# Mutating a minibinder against a TetR family regulator

The target is a TetR family transcriptional regulator from the Acinetobacter calcoaceticus/baumannii complex.

Target sequence: MGPPLKYFGNKDGLFTAICDYRREMFFKDICIAFQPEQTSLKDYLIQTLIRFYKHIIQPEHIAFLRLVIEQTQCNATLSQYLYEKCALDVQNTIAQALLISHQSGEITCTSPDHSSLMYFGILRDIEWRMIMGMPLPPNETEVIDYINYCVDIFLKGHHKV

Starting binder: SDDEDDEDDEEIDKAALARAEAVREDYKKNGDPKAAFEKYVEILETYPGISKEVRNYIISLILEAKADNPDFDFAFLFD

Co-folded model of the target and the binder:
Amino acid sequence: MGPPLKYFGNKDGLFTAICDYRREMFFKDICIAFQPEQTSLKDYLIQTLIRFYKHIIQPEHIAFLRLVIEQTQCNATLSQYLYEKCALDVQNTIAQALLISHQSGEITCTSPDHSSLMYFGILRDIEWRMIMGMPLPPNETEVIDYINYCVDIFLKGHHKV
Amino acid sequence: SDDEDDEDDEEIDKAALARAEAVREDYKKNGDPKAAFEKYVEILETYPGISKEVRNYIISLILEAKADNPDFDFAFLFD
């Protein structure tokens, strides 16, 4: 008889350890603070989505999402933990960039939180296709073209006044 | 010497890594994701003093097994 799952305290402890690992890897790749003296907002938004794309196509990311789907059907506490510890930090990183750019007069952004949610939704279709085993765009160039298209429209909706 | 605590930590890390690699090689040979997942979790439970780096590596091996077996539900070990 092997040792019980007591080091983690219960299944929640093992799940949260996996979430913490993924959060650290995700922050490393995605949550880079906007520095307006070093890059334009447009370039920052494009590069952030390219890094996000490269993260979400990793088999490890998709495996993690499948574990999340399996576990959250029965445990709302784990869903809330994942939202509070992972999703909010990503949203806040972009919301802060938009707020900085609004305060400087470069854009008009009345709700940075909603705009950040819209922004990260750009790649949702690709992530959905990977989870469901659907065909993906055939190459990275097509995804980059799509990212540029979406960021262009996104910024036109936030034109400076 | 002043490295004695580091050597004890290094020995624990080496033991956990050796077991994890043995599990991974057996898994790649026999293709038993349930056994691999159970044994990886057992290693994490056996060696609570491993470094964060080694713990994260073993967690990545859990995700590797899940990635290889997308339809296999590992929920039984989270109960």

Nothing here was measured: every structure and every effect on binding is a model's prediction.

## Step 1: A75L

The binder's Ala75, in a loop near the C-terminus, only grazes the target's Gln71. With A75L, the predicted association with the target improves greatly, and this design becomes the incumbent. Leucine packs against the target's Leu14, Phe15, Leu67 and Gln71, probably filling a largely hydrophobic space that alanine cannot.

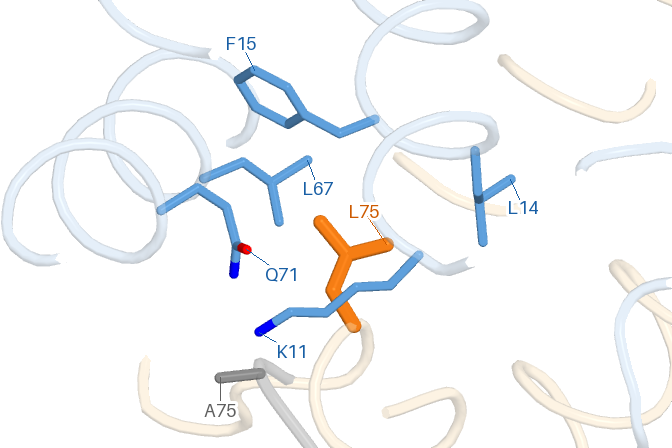
A75L (old side chain gray, new orange), with the target's Leu14, Phe15, Leu67 and Gln71 in blue. In every panel, a dashed line is a polar contact in that particular model; the text goes by what most predictions agree on, which may be fewer bonds.

## Step 2: K66R

Lys66, on the binder's third helix, touches the target's Ala63 and forms a salt bridge with its Glu70. It seems that K66R is highly unfavorable to predicted binding, so lysine stays. The complex cannot be modelled with confidence, leaving no contacts to explain why. Keeping the positive charge is apparently not enough.

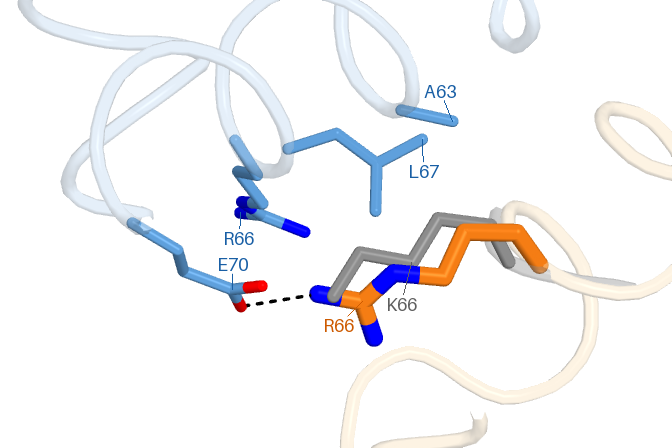
K66R with the target's Ala63, Arg66, Leu67 and Glu70.

## Step 3: F74M

The binder's loop residue Phe74 rests on the target's Ile18 and Leu67. The interface with F74M is likely much worse than the incumbent's. Methionine keeps Leu67 but loses Ile18, and the binder's Leu75 slips off the target's Leu14. A flexible chain may fit this hydrophobic surface less well than a phenyl ring.

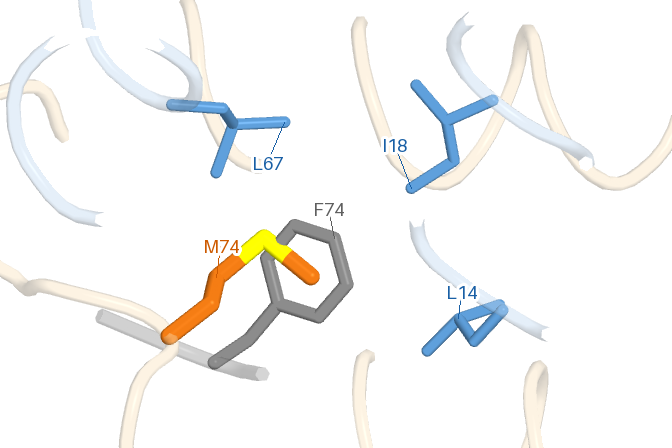
F74M with the target's Leu14, Ile18 and Leu67.

## Step 4: E38D

Glu38, on the binder's second helix, just brushes the target's Met1. Adding E38D should make binding much weaker. Aspartate finds no stable partner, while the binder's Val41 and Glu45 lose the target's Leu14 and Phe8, respectively. The damage may be indirect, since aspartate suits helices less well than glutamate.

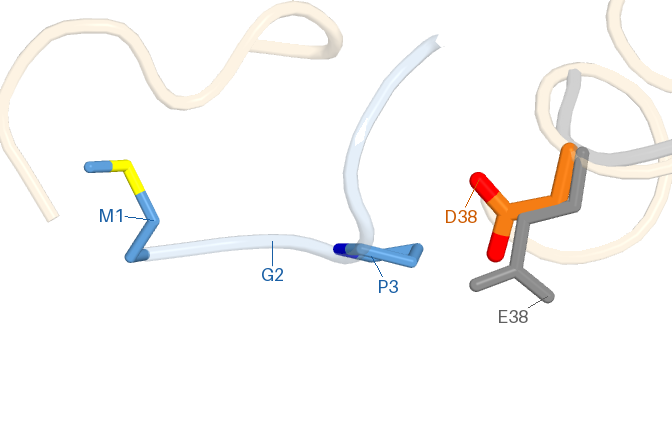
E38D with the target's Met1, Gly2 and Pro3.

## Step 5: K66D

The binder's Lys66 pairs with the target's Glu70 and lies against its Ala63. With K66D in place, the binder is predicted to underperform the incumbent badly. Aspartate still touches Ala63, but the salt bridge goes and the following binder loop loses contacts. Charge reversal plausibly hurts, though the arginine result suggests that shape matters too.

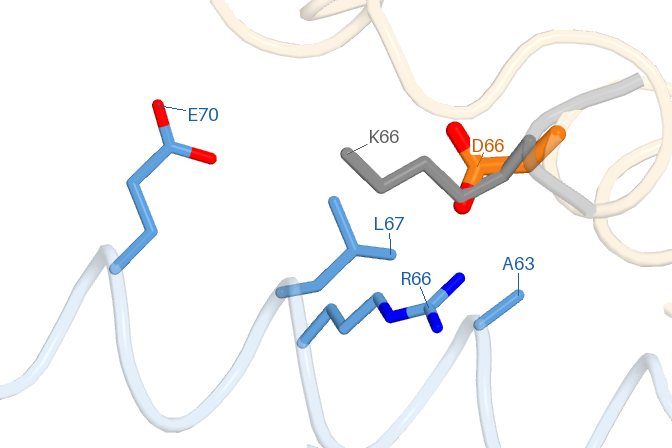
K66D with the target's Ala63, Arg66, Leu67 and Glu70.

## Step 6: F74Y

This mutation adds a hydroxyl to the binder ring that contacts the target's Ile18 and Leu67. With F74Y, the modelled association deteriorates sharply. Like methionine, tyrosine holds Leu67 and loses Ile18. Reaching both may depend on phenylalanine's particular size and nonpolar ring.

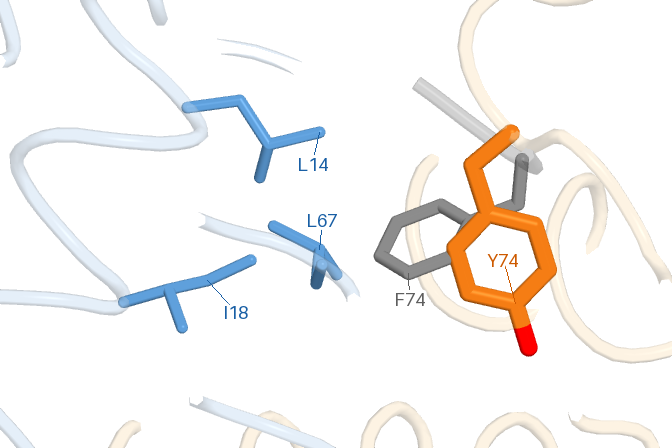
F74Y with the target's Leu14, Ile18 and Leu67.

## Step 7: I59P

Ile59, in the binder's third helix, sits against the target's Ile18 and Tyr21. I59P seems strongly unfavorable to predicted binding. Proline keeps both contacts and adds Ala17, but the binder shifts and its second helix rearranges its contacts. Proline lacks the backbone NH a helix needs, so distortion is the likely cause.

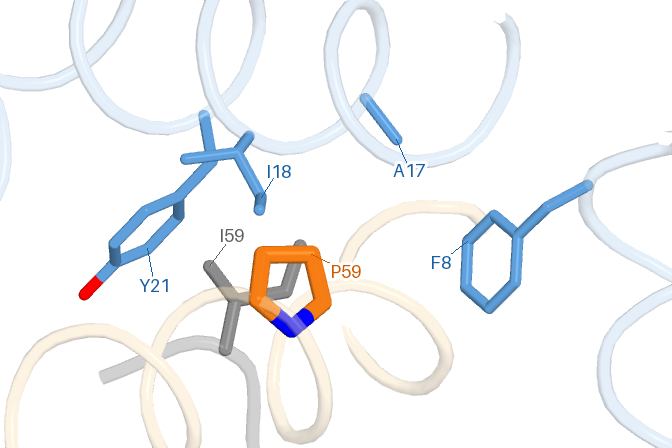
I59P with the target's Phe8, Ala17, Ile18 and Tyr21.

## Step 8: L63Q

One turn along, the binder's Leu63 nestles among the target's Ile18, Tyr21, Arg22 and Glu60. The interface with L63Q is likely far poorer than the incumbent's. No reliable binding pose emerges, so the reason is a guess: a polar amide may be costly to bury where leucine fits.

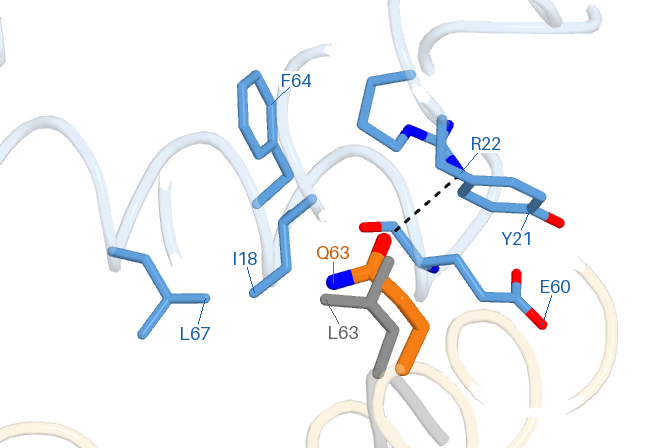
L63Q with the target's Ile18, Tyr21, Arg22 and Glu60.

## Step 9: F78V

Phe78, in the binder's tail, lies on the target's Leu5 and Leu14. Adding F78V should weaken binding. Valine keeps both and also touches Lys11, but the binder's Val41 and Phe74 lose the target's Leu14 and Ile18, respectively. The larger ring may help hold neighboring side chains in position.

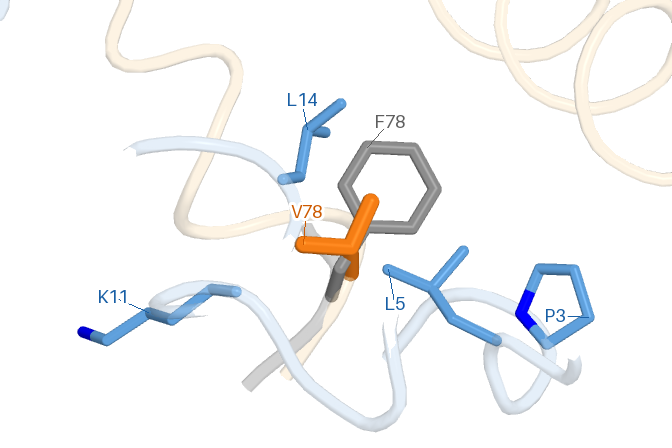
F78V with the target's Leu5, Lys11 and Leu14.

## Step 10: D79P

The binder's last residue, Asp79, forms a salt bridge with the target's Lys11. With D79P in place, the binder is predicted to outperform the incumbent, and replaces it, carrying A75L along. Proline packs against the target's Pro3 and makes a backbone-to-backbone hydrogen bond with Lys11. Those contacts, and perhaps a stiffer tail, appear to outweigh the lost salt bridge.

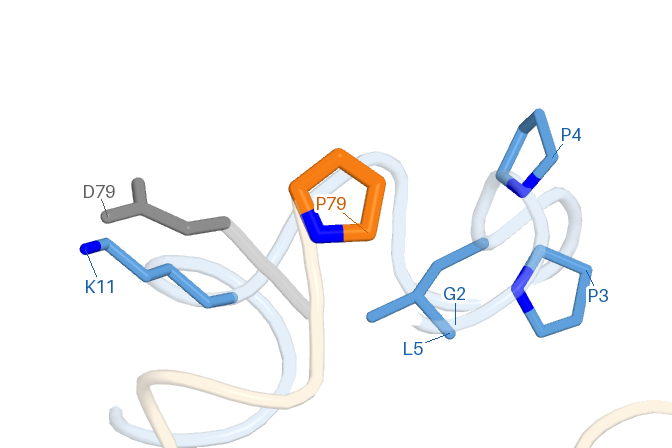
D79P with the target's Pro3, Leu5 and Lys11.

## Step 11: K52E

Lys52, on the binder's third helix, makes a salt bridge with the target's Glu24. With K52E, the computed association deteriorates. Glutamate puts a negative charge beside Glu24, probably turning attraction into repulsion.

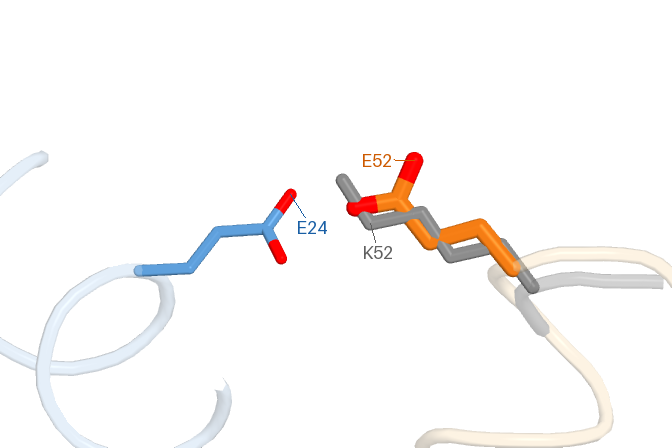
K52E with the target's Glu24.

## Step 12: E45N

Glu45, on the binder's second helix, lies along the target's Leu5 to Phe8 and hydrogen-bonds to the backbone of Lys6, Tyr7 and Phe8. E45N seems very unfavorable to predicted binding. Asparagine only packs against Phe8, and the hydrogen bonds vanish. Shorter and neutral, it presumably cannot match a carboxylate's hold on this loop.

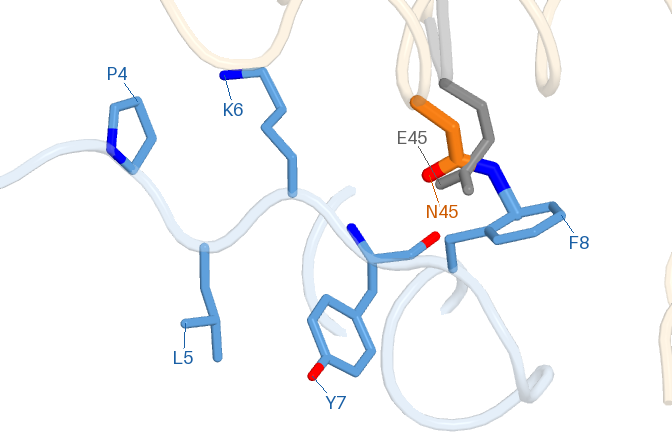
E45N with the target's Leu5, Lys6, Tyr7 and Phe8.

## Step 13: D3N

Asp3, in the binder's first helix, has no lasting contact with the target. The interface with D3N is likely about equal to the incumbent's, and the mutation is not carried forward. Asparagine finds no partner either, which suggests that this position is too remote to matter much.

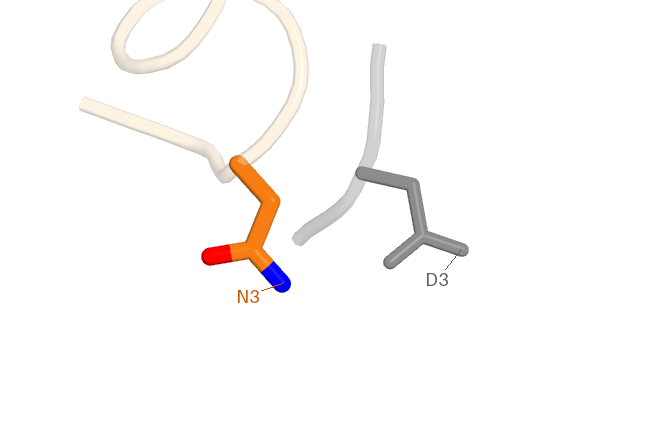
D3N, with the old binder overlaid on the new pose and no target residue near enough to draw.

## Step 14: L75K

The binder's Leu75 contacts the target's Leu14, Phe15, Leu67 and Gln71. Adding L75K should make binding far weaker. Lysine only skims Gln71, as alanine did, and the binder shifts, costing its Glu45 hydrogen bonds to the target's backbone. The site appears to need both bulk and hydrophobicity.

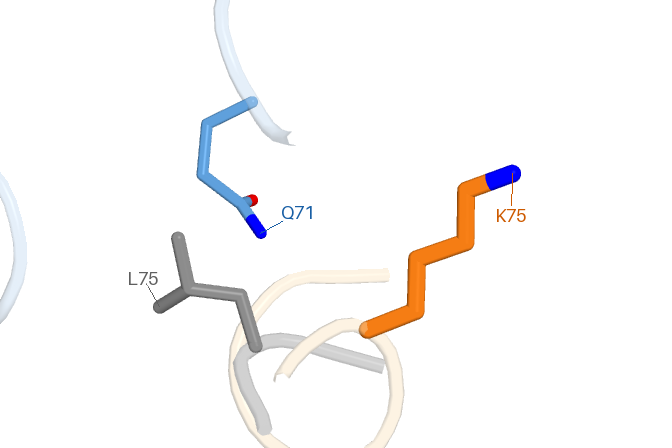
L75K with the target's Gln71, the old binder overlaid on the new pose.

## Step 15: F78L

The binder's Phe78 still covers the target's Leu5 and Leu14. With F78L in place, the binder is predicted to fall well short of the incumbent. Like valine, leucine keeps both contacts and adds Lys11, while the binder's Val41 loses the target's Leu14. Both results hint that the aromatic ring matters, though the contacts do not explain the size of this drop.

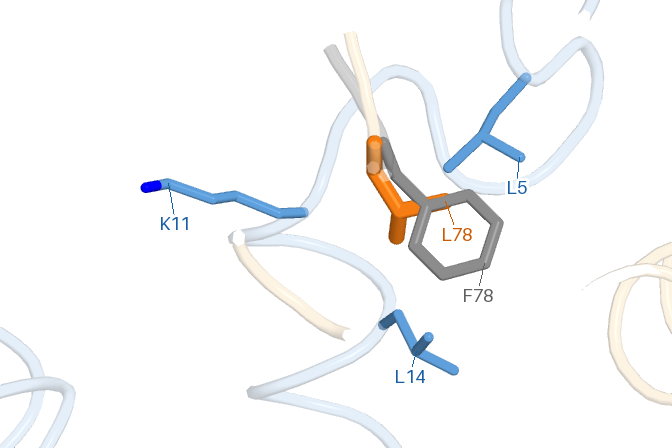
F78L with the target's Leu5, Lys11 and Leu14.

## Step 16: L77D

Leu77, in the binder's tail, makes a backbone-to-backbone hydrogen bond with the target's Gly2. With L77D, the predicted association worsens. Aspartate keeps that bond and nothing else visibly changes, so the contacts offer no explanation.

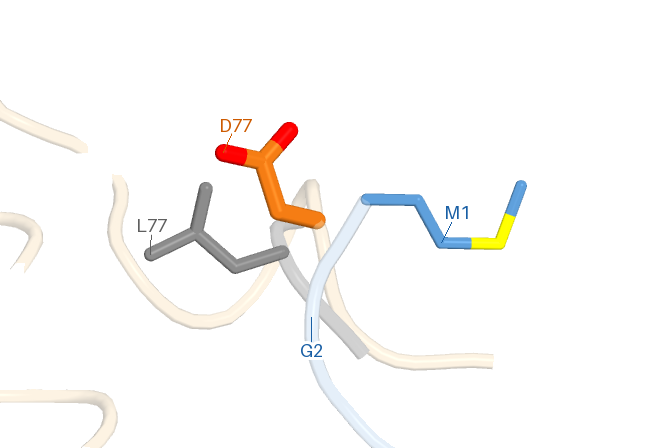
L77D with the target's Met1 and Gly2.

## Step 17: N56P

Asn56, in the binder's third helix, leans on the target's Tyr21. N56P seems severely unfavorable to predicted binding. Proline still touches Tyr21, but the binder shifts, and its Val41 and Leu44 leave the target's Leu14 and Phe8. As with I59P, a distorted helix is the probable cause.

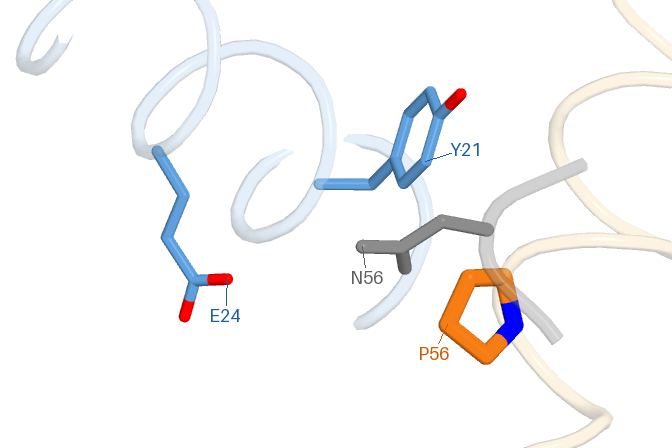
N56P with the target's Tyr21 and Glu24.

## What the predictions favor

The best design carries A75L and D79P, and is predicted to bind far better than the starting binder.

Final binder: SDDEDDEDDEEIDKAALARAEAVREDYKKNGDPKAAFEKYVEILETYPGISKEVRNYIISLILEAKADNPDFDFLFLFP

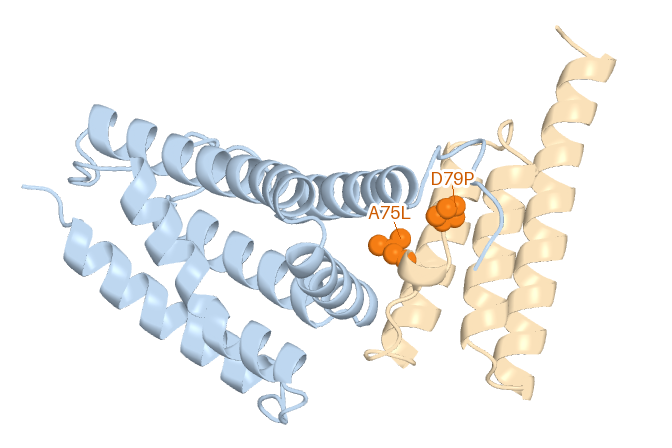
The final complex, with the target pale blue, the binder pale orange and the A75L and D79P side chains as orange spheres.

The predictions favor nonpolar side chains over the target's Leu5, Leu14, Phe15, Ile18, Tyr21 and Leu67. The binder supplies Ile59 and Leu63 from its third helix, and Phe74, Leu75 and Phe78 from its tail. Shape seems to count, as neither phenylalanine tolerates the substitutes tried. The tail does best with leucine at 77 and proline at 79.

Around that core, the target appears to want the binder's Glu45 against the backbone of its N-terminal loop, Lys52 opposite its Glu24, and Lys66 opposite its Glu70.

The models argue against polar residues at binder positions 63 and 75, acids at 52 and 66, and proline within the third helix. Even conservative swaps, such as K66R, F74Y and E38D, carry large predicted costs.